Designing a minibinder against a DUF1893 domain protein

The site on this target, a DUF1893 domain-containing protein from Vallitalea, poses a mixed chemical problem. Hydrophobic side chains lie among charged ones across strands, loops and helices, and any polar group that a binder covers must give up contact with water.

Target sequence: MIDKRGAAMGAINLSEEMKGIIEHIKHGDLTCMVEYKGEVVFRSKDKGVKPLMDYIALNKDYSPITVKDKIMGKGAMVLAIKGMAHEVITPIISEKALHLAHQYGIHVFYEKVVPYIVNRTGTGSCPIEASVDGIDTIEEAYQAIVKTLEQLRKGMKS

Starting binder, 65 residues: MRRSRFQNEYDESAFVDENGETHRIESEEQIEELMRRYRESGFSERDLSFLERVFAFFAERLRER

Predicted starting complex, target first:
């Protein structure tokens, strides 16, 4: 089922309005925005899962939220769901993230699906994507992300 | 994959990096070089196992043509 904006669970036919929103995300200087009742309540320029980790740490009780993010891997999708998102808008989403969104009833608007989002040079999102691979329970996946981020931070001190 | 109810802009031969850049896998030699570099980069066993699964997926796609 595709609603009037072109969204369904796993669907990618986009209304002209939604195409415009995605183009704005692609070309904007923010990597992540969180909206509640049509208002932006959180902004970030940080990459990876840091924006949504920071948002969760604010401990807001907003529900539902919309997440707008430049790149949605499975790790980021876990955090969006943990943060009480019912809608995600992104130009690029991984197949694993889309599957998780479908499982949890998250409405996703996206332009492109890729099989994997992978760090090419040894840093960045790969440890996070590895940490949640095969985990579809949100709380378990969230704890795996937290643990992985702590391990990465400790390794930086060595 | 072709059994997905809805498909748009899905490329089985590419991955996207942490900056949103698309990287096409066009040969098994590319996979071997990438995995060699990953093994030398200090990734954990969990992370290397995940990367091996990722690039096994791409290797299979190359063989299917």
């Amino acid at each position: 089922m595709i609603d009037k904006r072109g969204a369904a669970m796993g669907a990618i036919n986009l209304s002209e309005e939604m195409k415009g929103i995605i183009e704005h995300i692609k070309h904007g200087d923010l990597t992540c925005m969180v909206e509640y009742k049509g208002e932006v309540v959180f902004r970030s320029k940080d990459k990876g899962v840091k924006p949504l980790m920071d948002y969760i740490a604010l401990n807001k009780d907003y529900s539902p939220i919309t997440v707008k993010d430049k790149i949605m891997g499975k790790g980021a999708m876990v955090l969006a769901i943990k943060g009480m998102a019912h809608e995600v808008i992104t130009p690029i989403i991984s197949e694993k993230a889309l599957h998780l969104a479908h499982q949890y009833g998250i409405h996703v608007f996206y332009e492109k699906v890729v099989p994997y989002i992978v760090n090419r040079t040894g840093t960045g999102s790969c440890p996070i994507e590895a940490s949640v691979d095969g985990i579809d329970t949100i709380e378990e996946a969230y704890q795996a992300i937290v643990k992985t981020l702590e391990q990465l931070r400790k390794g930086m001190k060595s | 994959m072709r059994r997905s109810r809805f498909q748009n802009e899905y490329d089985e031969s590419a991955f996207v990096d942490e900056n949103g850049e698309t990287h096409r896998i066009e040969s098994e030699e590319q996979i071997e070089e990438l995995m060699r570099r990953y093994r030398e980069s200090g990734f954990s066993e969990r992370d290397l196992s995940f990367l091996e699964r990722v690039f096994a997926f791409f290797a299979e796609r190359l063989r299917e043509r």

All structures and binding outcomes here are computed by a model, and none is measured. Each candidate is made from the reference, the best design so far, and is compared with it. Mutations carry forward only when a candidate becomes the reference.

1. What does H23W do in the binder's second strand? By the model, it makes binding less likely. Histidine both hydrogen-bonds to target R120 and rests against it, whereas tryptophan keeps only the packing. Binder Y38 also moves from target R120 to G122. The larger ring apparently cannot make up for the lost polar interaction.

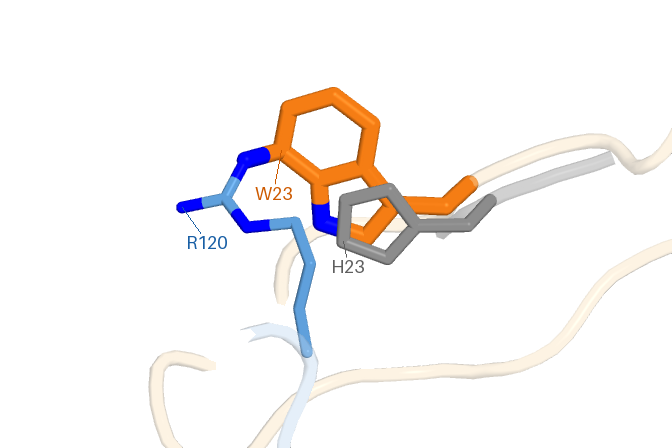
H23W is shown beside target R120, with the old side chain gray, the new one orange and the target blue. The close-ups each come from a single predicted structure, whose polar contacts are dashed; the discussion ignores those that don't recur across predictions.

2. How does F6Y/D17A, in the first helix and first strand, fare? This candidate is predicted to be less likely to bind. In the reference, binder F6 only grazes target I12, and binder D17 brushes target I71, I117 and V118. The variant cannot be placed reliably, and those faint contacts do not reveal which mutation is responsible.

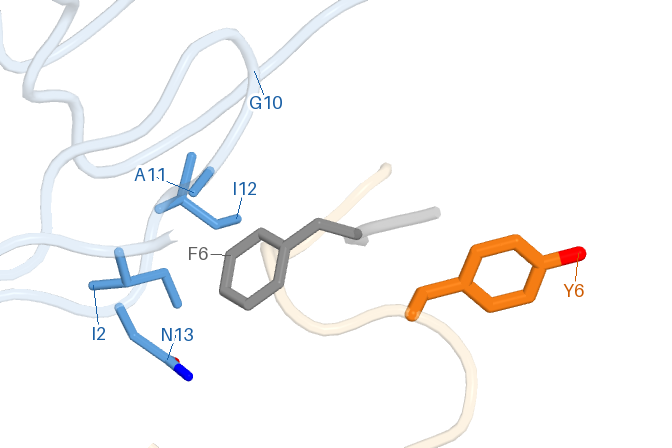
F6Y is shown near target G10, A11, I12 and N13, with the variant laid onto the earlier design's pose.

3. Does Q7D, in the first helix, change anything? The modelled likelihood of binding stays about the same, and the reference is kept. Neither glutamine nor aspartate holds a lasting contact with the target, which may be why the added charge matters little.

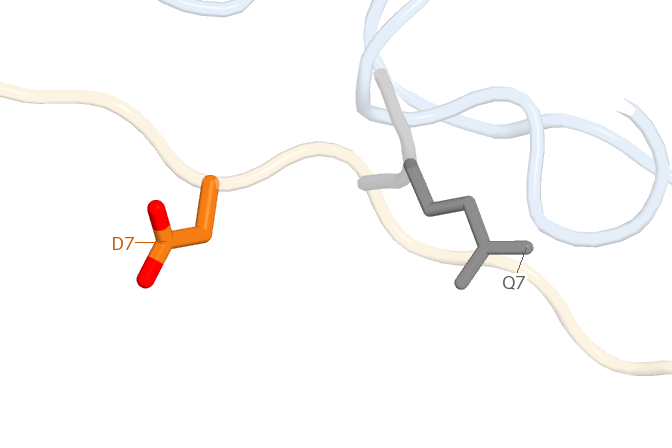
Q7D is shown with the old binder laid onto the new pose and no target residue close enough to draw.

4. What follows from F57G in the third helix? Binding becomes far less likely, according to the model. The phenylalanine lies against target P115 and Y116, rings that suit an aromatic partner, while the glycine variant has no dependable pose. Glycine removes that hydrophobic surface and may also loosen the helix.

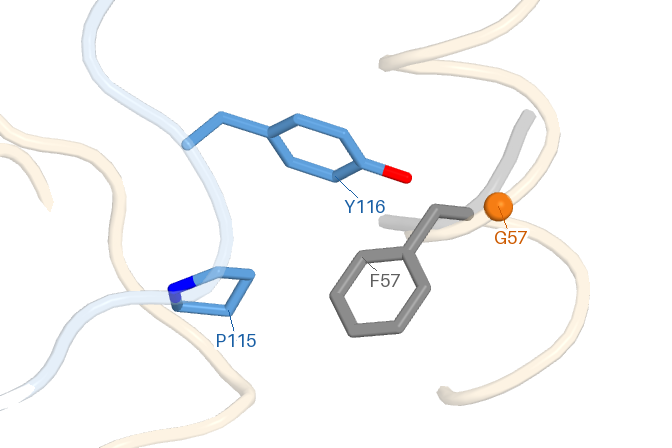
F57G is shown with target P115 and Y116.

5. What about E9N/F43I, in two binder loops? The model finds this candidate more likely to bind, and it becomes the reference. Binder N9 keeps the backbone hydrogen bond to target V113 and trades packing against K112 for a hydrogen bond to the E111 backbone. Binder I43 meets target S125, where phenylalanine meets G122 and C126. The pose shifts too, bringing binder D17 and E18 to target R120 as binder H23 leaves it. Neither mutation can be credited alone.

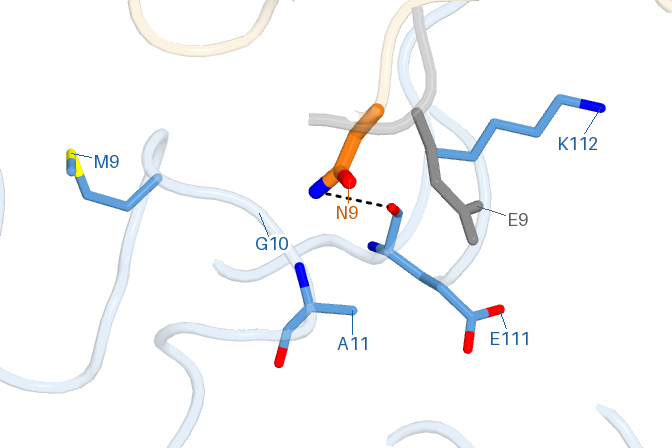
E9N is shown among target M9, G10, A11, E111 and K112.

6. How does the third helix take V54Y/F57V? The result is far less likely to bind, by the model. In the reference, binder V54 and F57 together cover target P115, Y116 and V118. No trustworthy pose emerges for the variant, so crowding by tyrosine and loss of the phenylalanine ring are only possible causes, though the latter agrees with F57G.

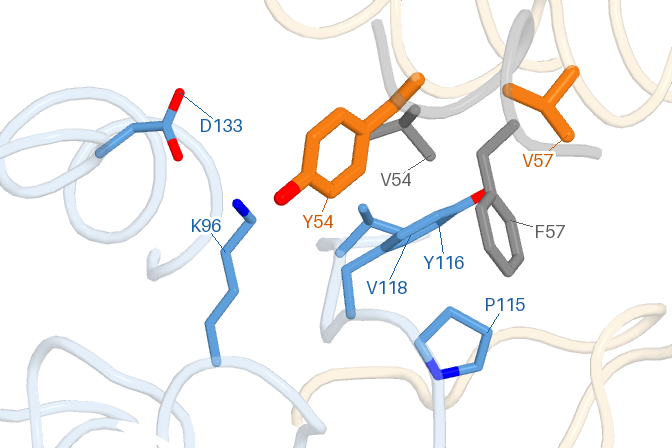
V54Y/F57V is shown with target P115, Y116, V118 and D133.

7. What happens with N9D/V54A, in a loop and the third helix? Predicted binding becomes less likely. Binder D9 keeps the backbone bond to target V113, but bonds to the backbone of A11 instead of E111 and touches G10 and Y110. Binder A54 still reaches target Y116 but loses V118. Either the new charge or the smaller hydrophobic side chain could be the cause.

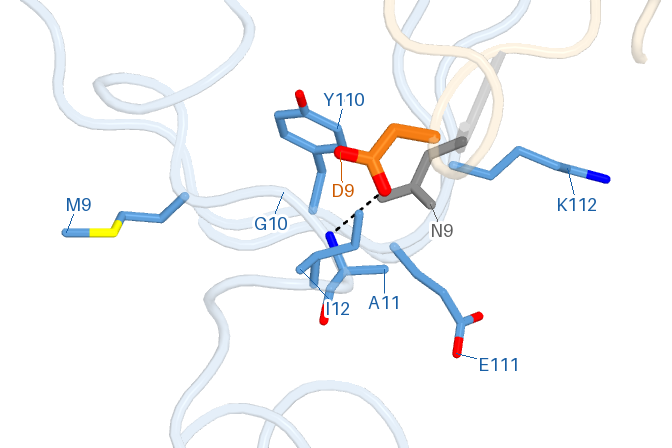
N9D is shown near target G10, A11, Y110 and E111.

8. Where does T22I, in the second strand, leave the design? It is less likely to bind in the model. Threonine hydrogen-bonds to target K112, while isoleucine can only lean against it. Both side chains are beta-branched, which points to the hydroxyl as the useful feature.

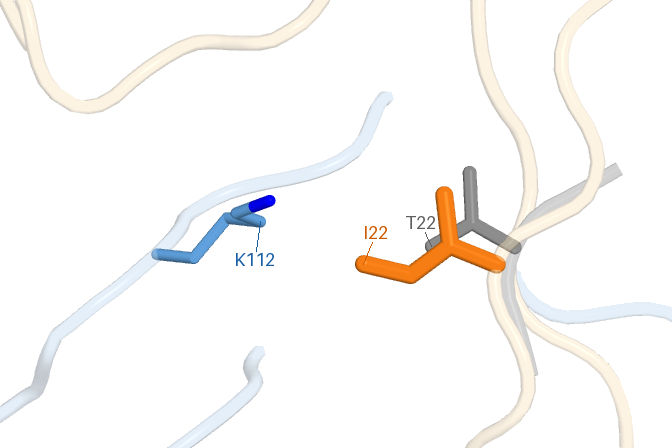
T22I is shown beside target K112.

9. What is the effect of R53I in the third helix? The computed likelihood of binding falls. Arginine forms a salt bridge with target D133, whereas isoleucine merely skims target Y116. New salt bridges appear elsewhere, from binder D11 to target K112 and from binder D17 and E21 to target R120, but they seem not to repay the loss.

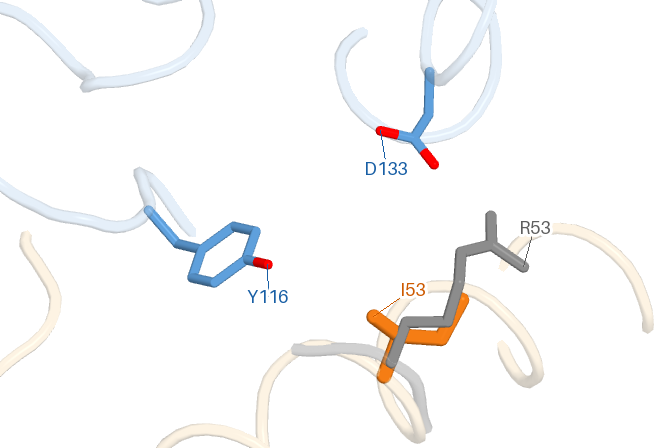
R53I is shown with target Y116 and D133.

10. How does the loop mutation D11V turn out? The model rates it far less likely to bind. Valine keeps the backbone hydrogen bond to target V113 and adds packing against K112, so the local contacts do not explain the drop. Removing a negative charge near that lysine may contribute, as may the lost bond from binder E18 to the target R120 backbone.

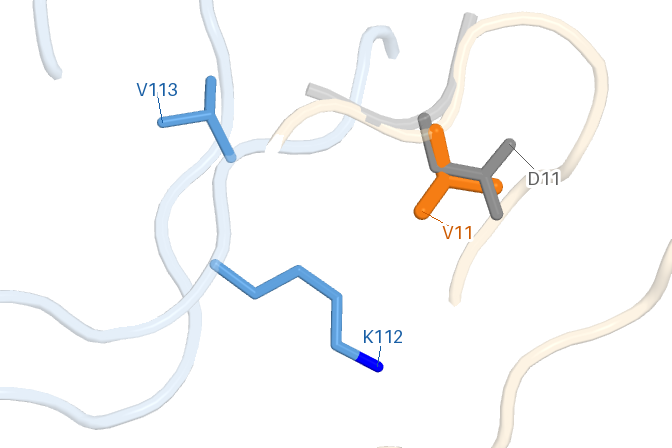
D11V is shown with target K112 and V113.

11. What does T22D bring to the second strand? This candidate is less likely to bind, by the model. The hydrogen bond to target K112 becomes a salt bridge, but the pose shifts: binder Y10 loses its packing against target E95, and binder D11 its backbone bond to target V113. A charge pair, it seems, can cost more elsewhere than it earns locally.

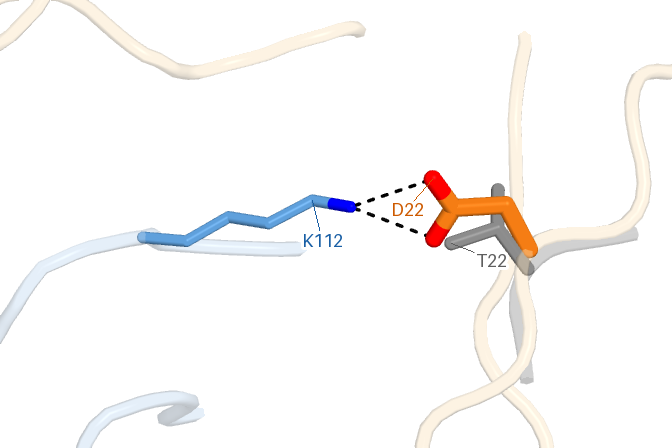
T22D is shown beside target K112.

12. What comes of V16A in the first strand? Binding is predicted to be more likely, and this candidate is the new reference. Alanine gives up target I92 but retains packing against V114 and the backbone bonds to Y116 and V118. Binder F15 and H23 regain target R120 in place of binder D17 and E18, while binder T22 loses its bond to target K112. The smaller side chain may let the paired strands settle more comfortably.

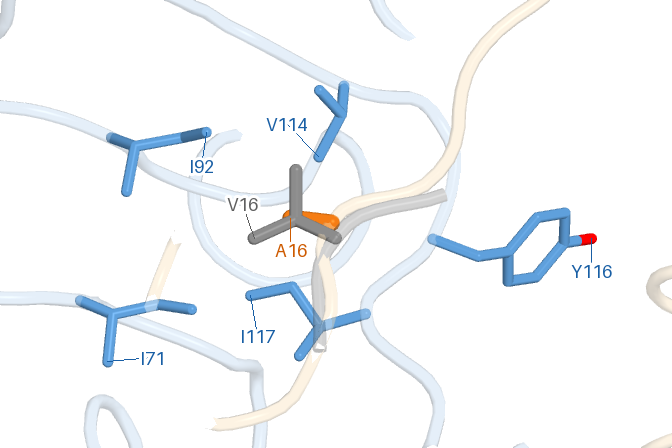
V16A is shown among target I71, I92, V114, Y116 and I117.

13. Does S13R, in a binder loop, make a difference? The model finds binding about as likely as before, so the reference stands. Neither side chain engages the target steadily. Binder R37 comes near the like-charged target R120, with no evident net cost.

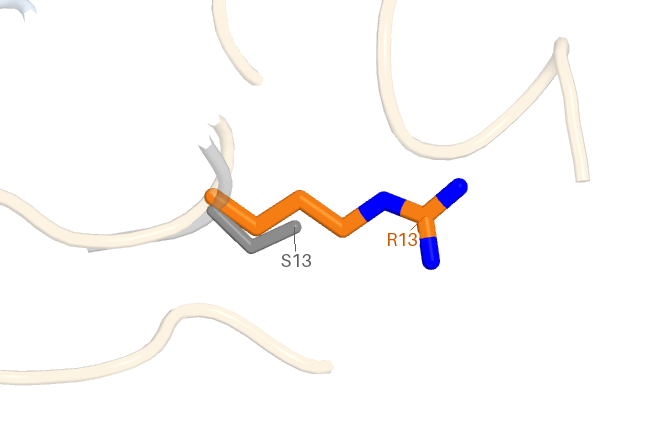
S13R is shown with no target residue close enough to draw.

14. How does F50M fare in the third helix? It leaves the design far less likely to bind, by the model. Phenylalanine spans target Y116, E129, A130 and D133, while methionine reaches only E129 and A130. Binder R46 also loses its bond to target T148, and binder V54 its contact with target V118. A flexible chain probably covers this surface less well than a broad ring.

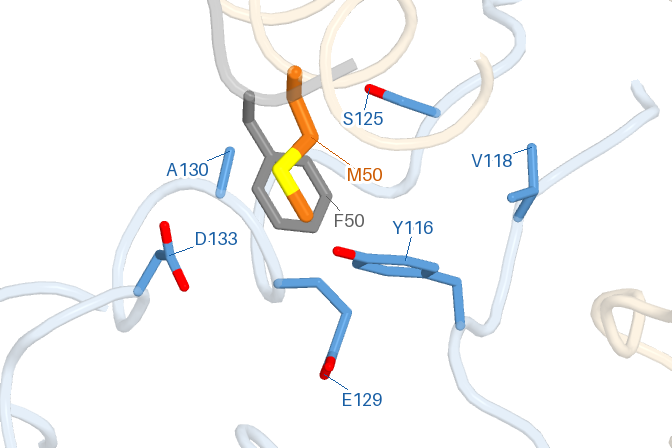
F50M is shown with target Y116, E129, A130 and D133.

15. What does A14L/A16V do to the first strand? Modelled binding becomes far less likely. Binder L14, like alanine, hardly meets the target, and the restored V16 regains target I92. The pose shifts, parting binder I43 and D47 from target S125 and binder V54 from target V118. Undoing V16A plausibly explains some of the fall, but leucine is not tested alone.

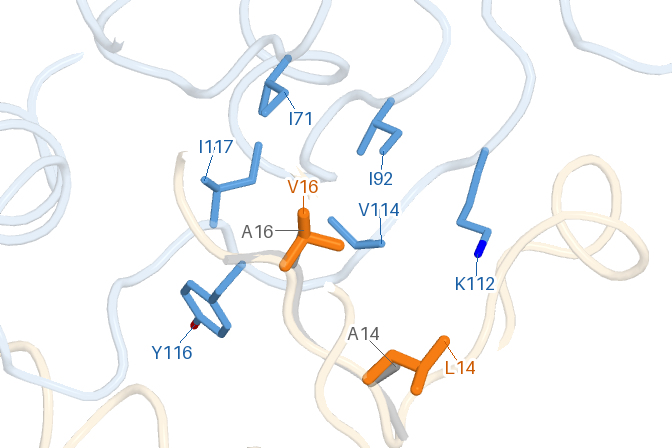
A14L/A16V is shown near target I92, K112, V114 and Y116.

16. And the loop pair Y10L/E12F? The model judges it less likely to bind. Binder Y10 hydrogen-bonds to target E95 and lies across E95, V113, V114 and P115, of which leucine keeps only V113. Binder position 12 just brushes target P115 with either side chain. Losing the tyrosine is a plausible cause, although the two mutations are not separated.

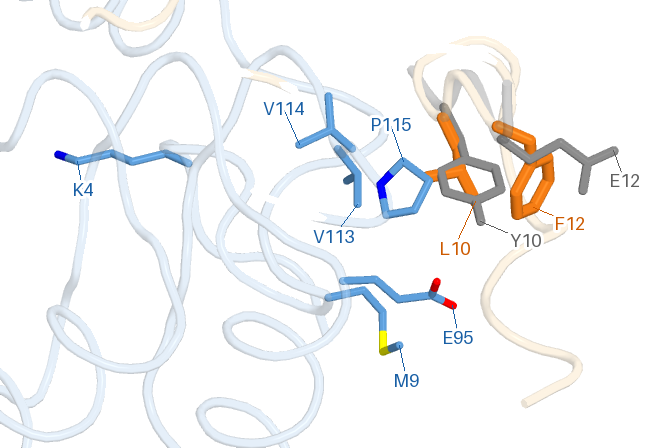
Y10L/E12F is shown with target E95, V113, V114 and P115.

17. What results from Y38Q in the second helix? The predicted chance of binding goes down. Glutamine preserves the hydrogen bond to the target N119 backbone and the contact with G122, but loses tyrosine's packing against N119. Binder I43 and D47 also let go of target S125. This suggests that the ring contributes beyond carrying a hydrogen-bonding group.

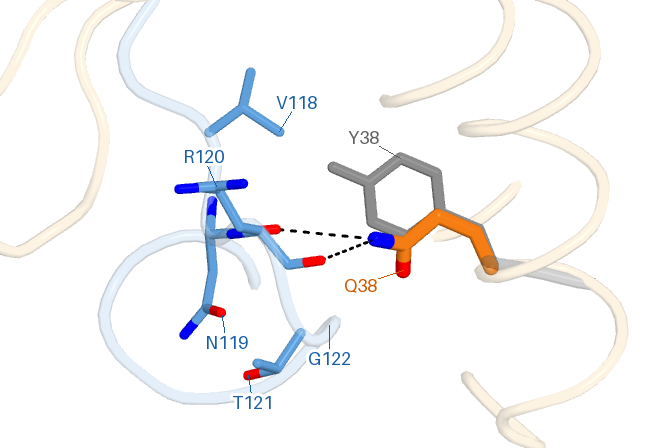
Y38Q is shown beside target N119, R120, T121 and G122.

18. How does F50W fare in the third helix? By the model, it is more likely to bind, and it becomes the reference. Tryptophan keeps target E129, A130 and D133 and exchanges Y116 for C126, while binder E18 gains a bond to the target S125 backbone. Methionine also loses target Y116, so that contact cannot explain their opposite outcomes. A broad aromatic face along the target helix is the likelier explanation.

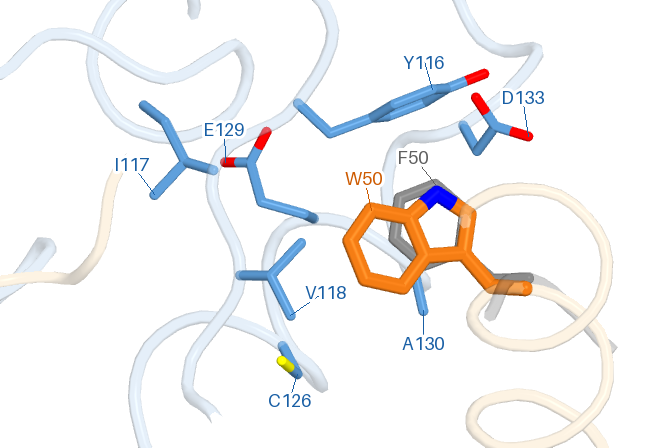
F50W is shown with target Y116, C126, E129, A130 and D133.

The best design overall carries E9N/V16A/F43I/F50W. By the model, it is far more likely to bind than the start, and its interface is predicted with confidence.

Final binder sequence: MRRSRFQNNYDESAFADENGETHRIESEEQIEELMRRYRESGISERDLSWLERVFAFFAERLRER

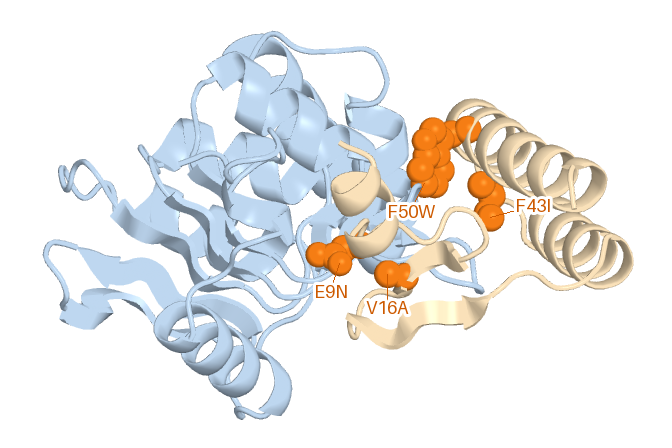
The whole final complex is shown with the target pale blue, the binder pale orange and the side chains that differ from the start as orange spheres.

The predictions favor a binder that pairs its backbone with the target's strands, through position 9 to target V113 and position 16 to target Y116 and V118. Alanine suits binder position 16 better than valine, while N9 and I43 are supported only as a pair. Around this pairing, the model prefers aromatic side chains: binder W50 on the target helix from C126 to A130, binder F57 on target P115 and Y116, binder Y38 on the target loop from N119 to G122, and probably binder Y10 beside target E95.

The predictions also favor specific polar residues: binder R53 opposite target D133, binder H23 at target R120, and binder T22 and D11 near target K112. They argue against replacing these with hydrophobic side chains, putting aspartate at binder position 22, or trading the interface's aromatic rings for smaller or more flexible groups.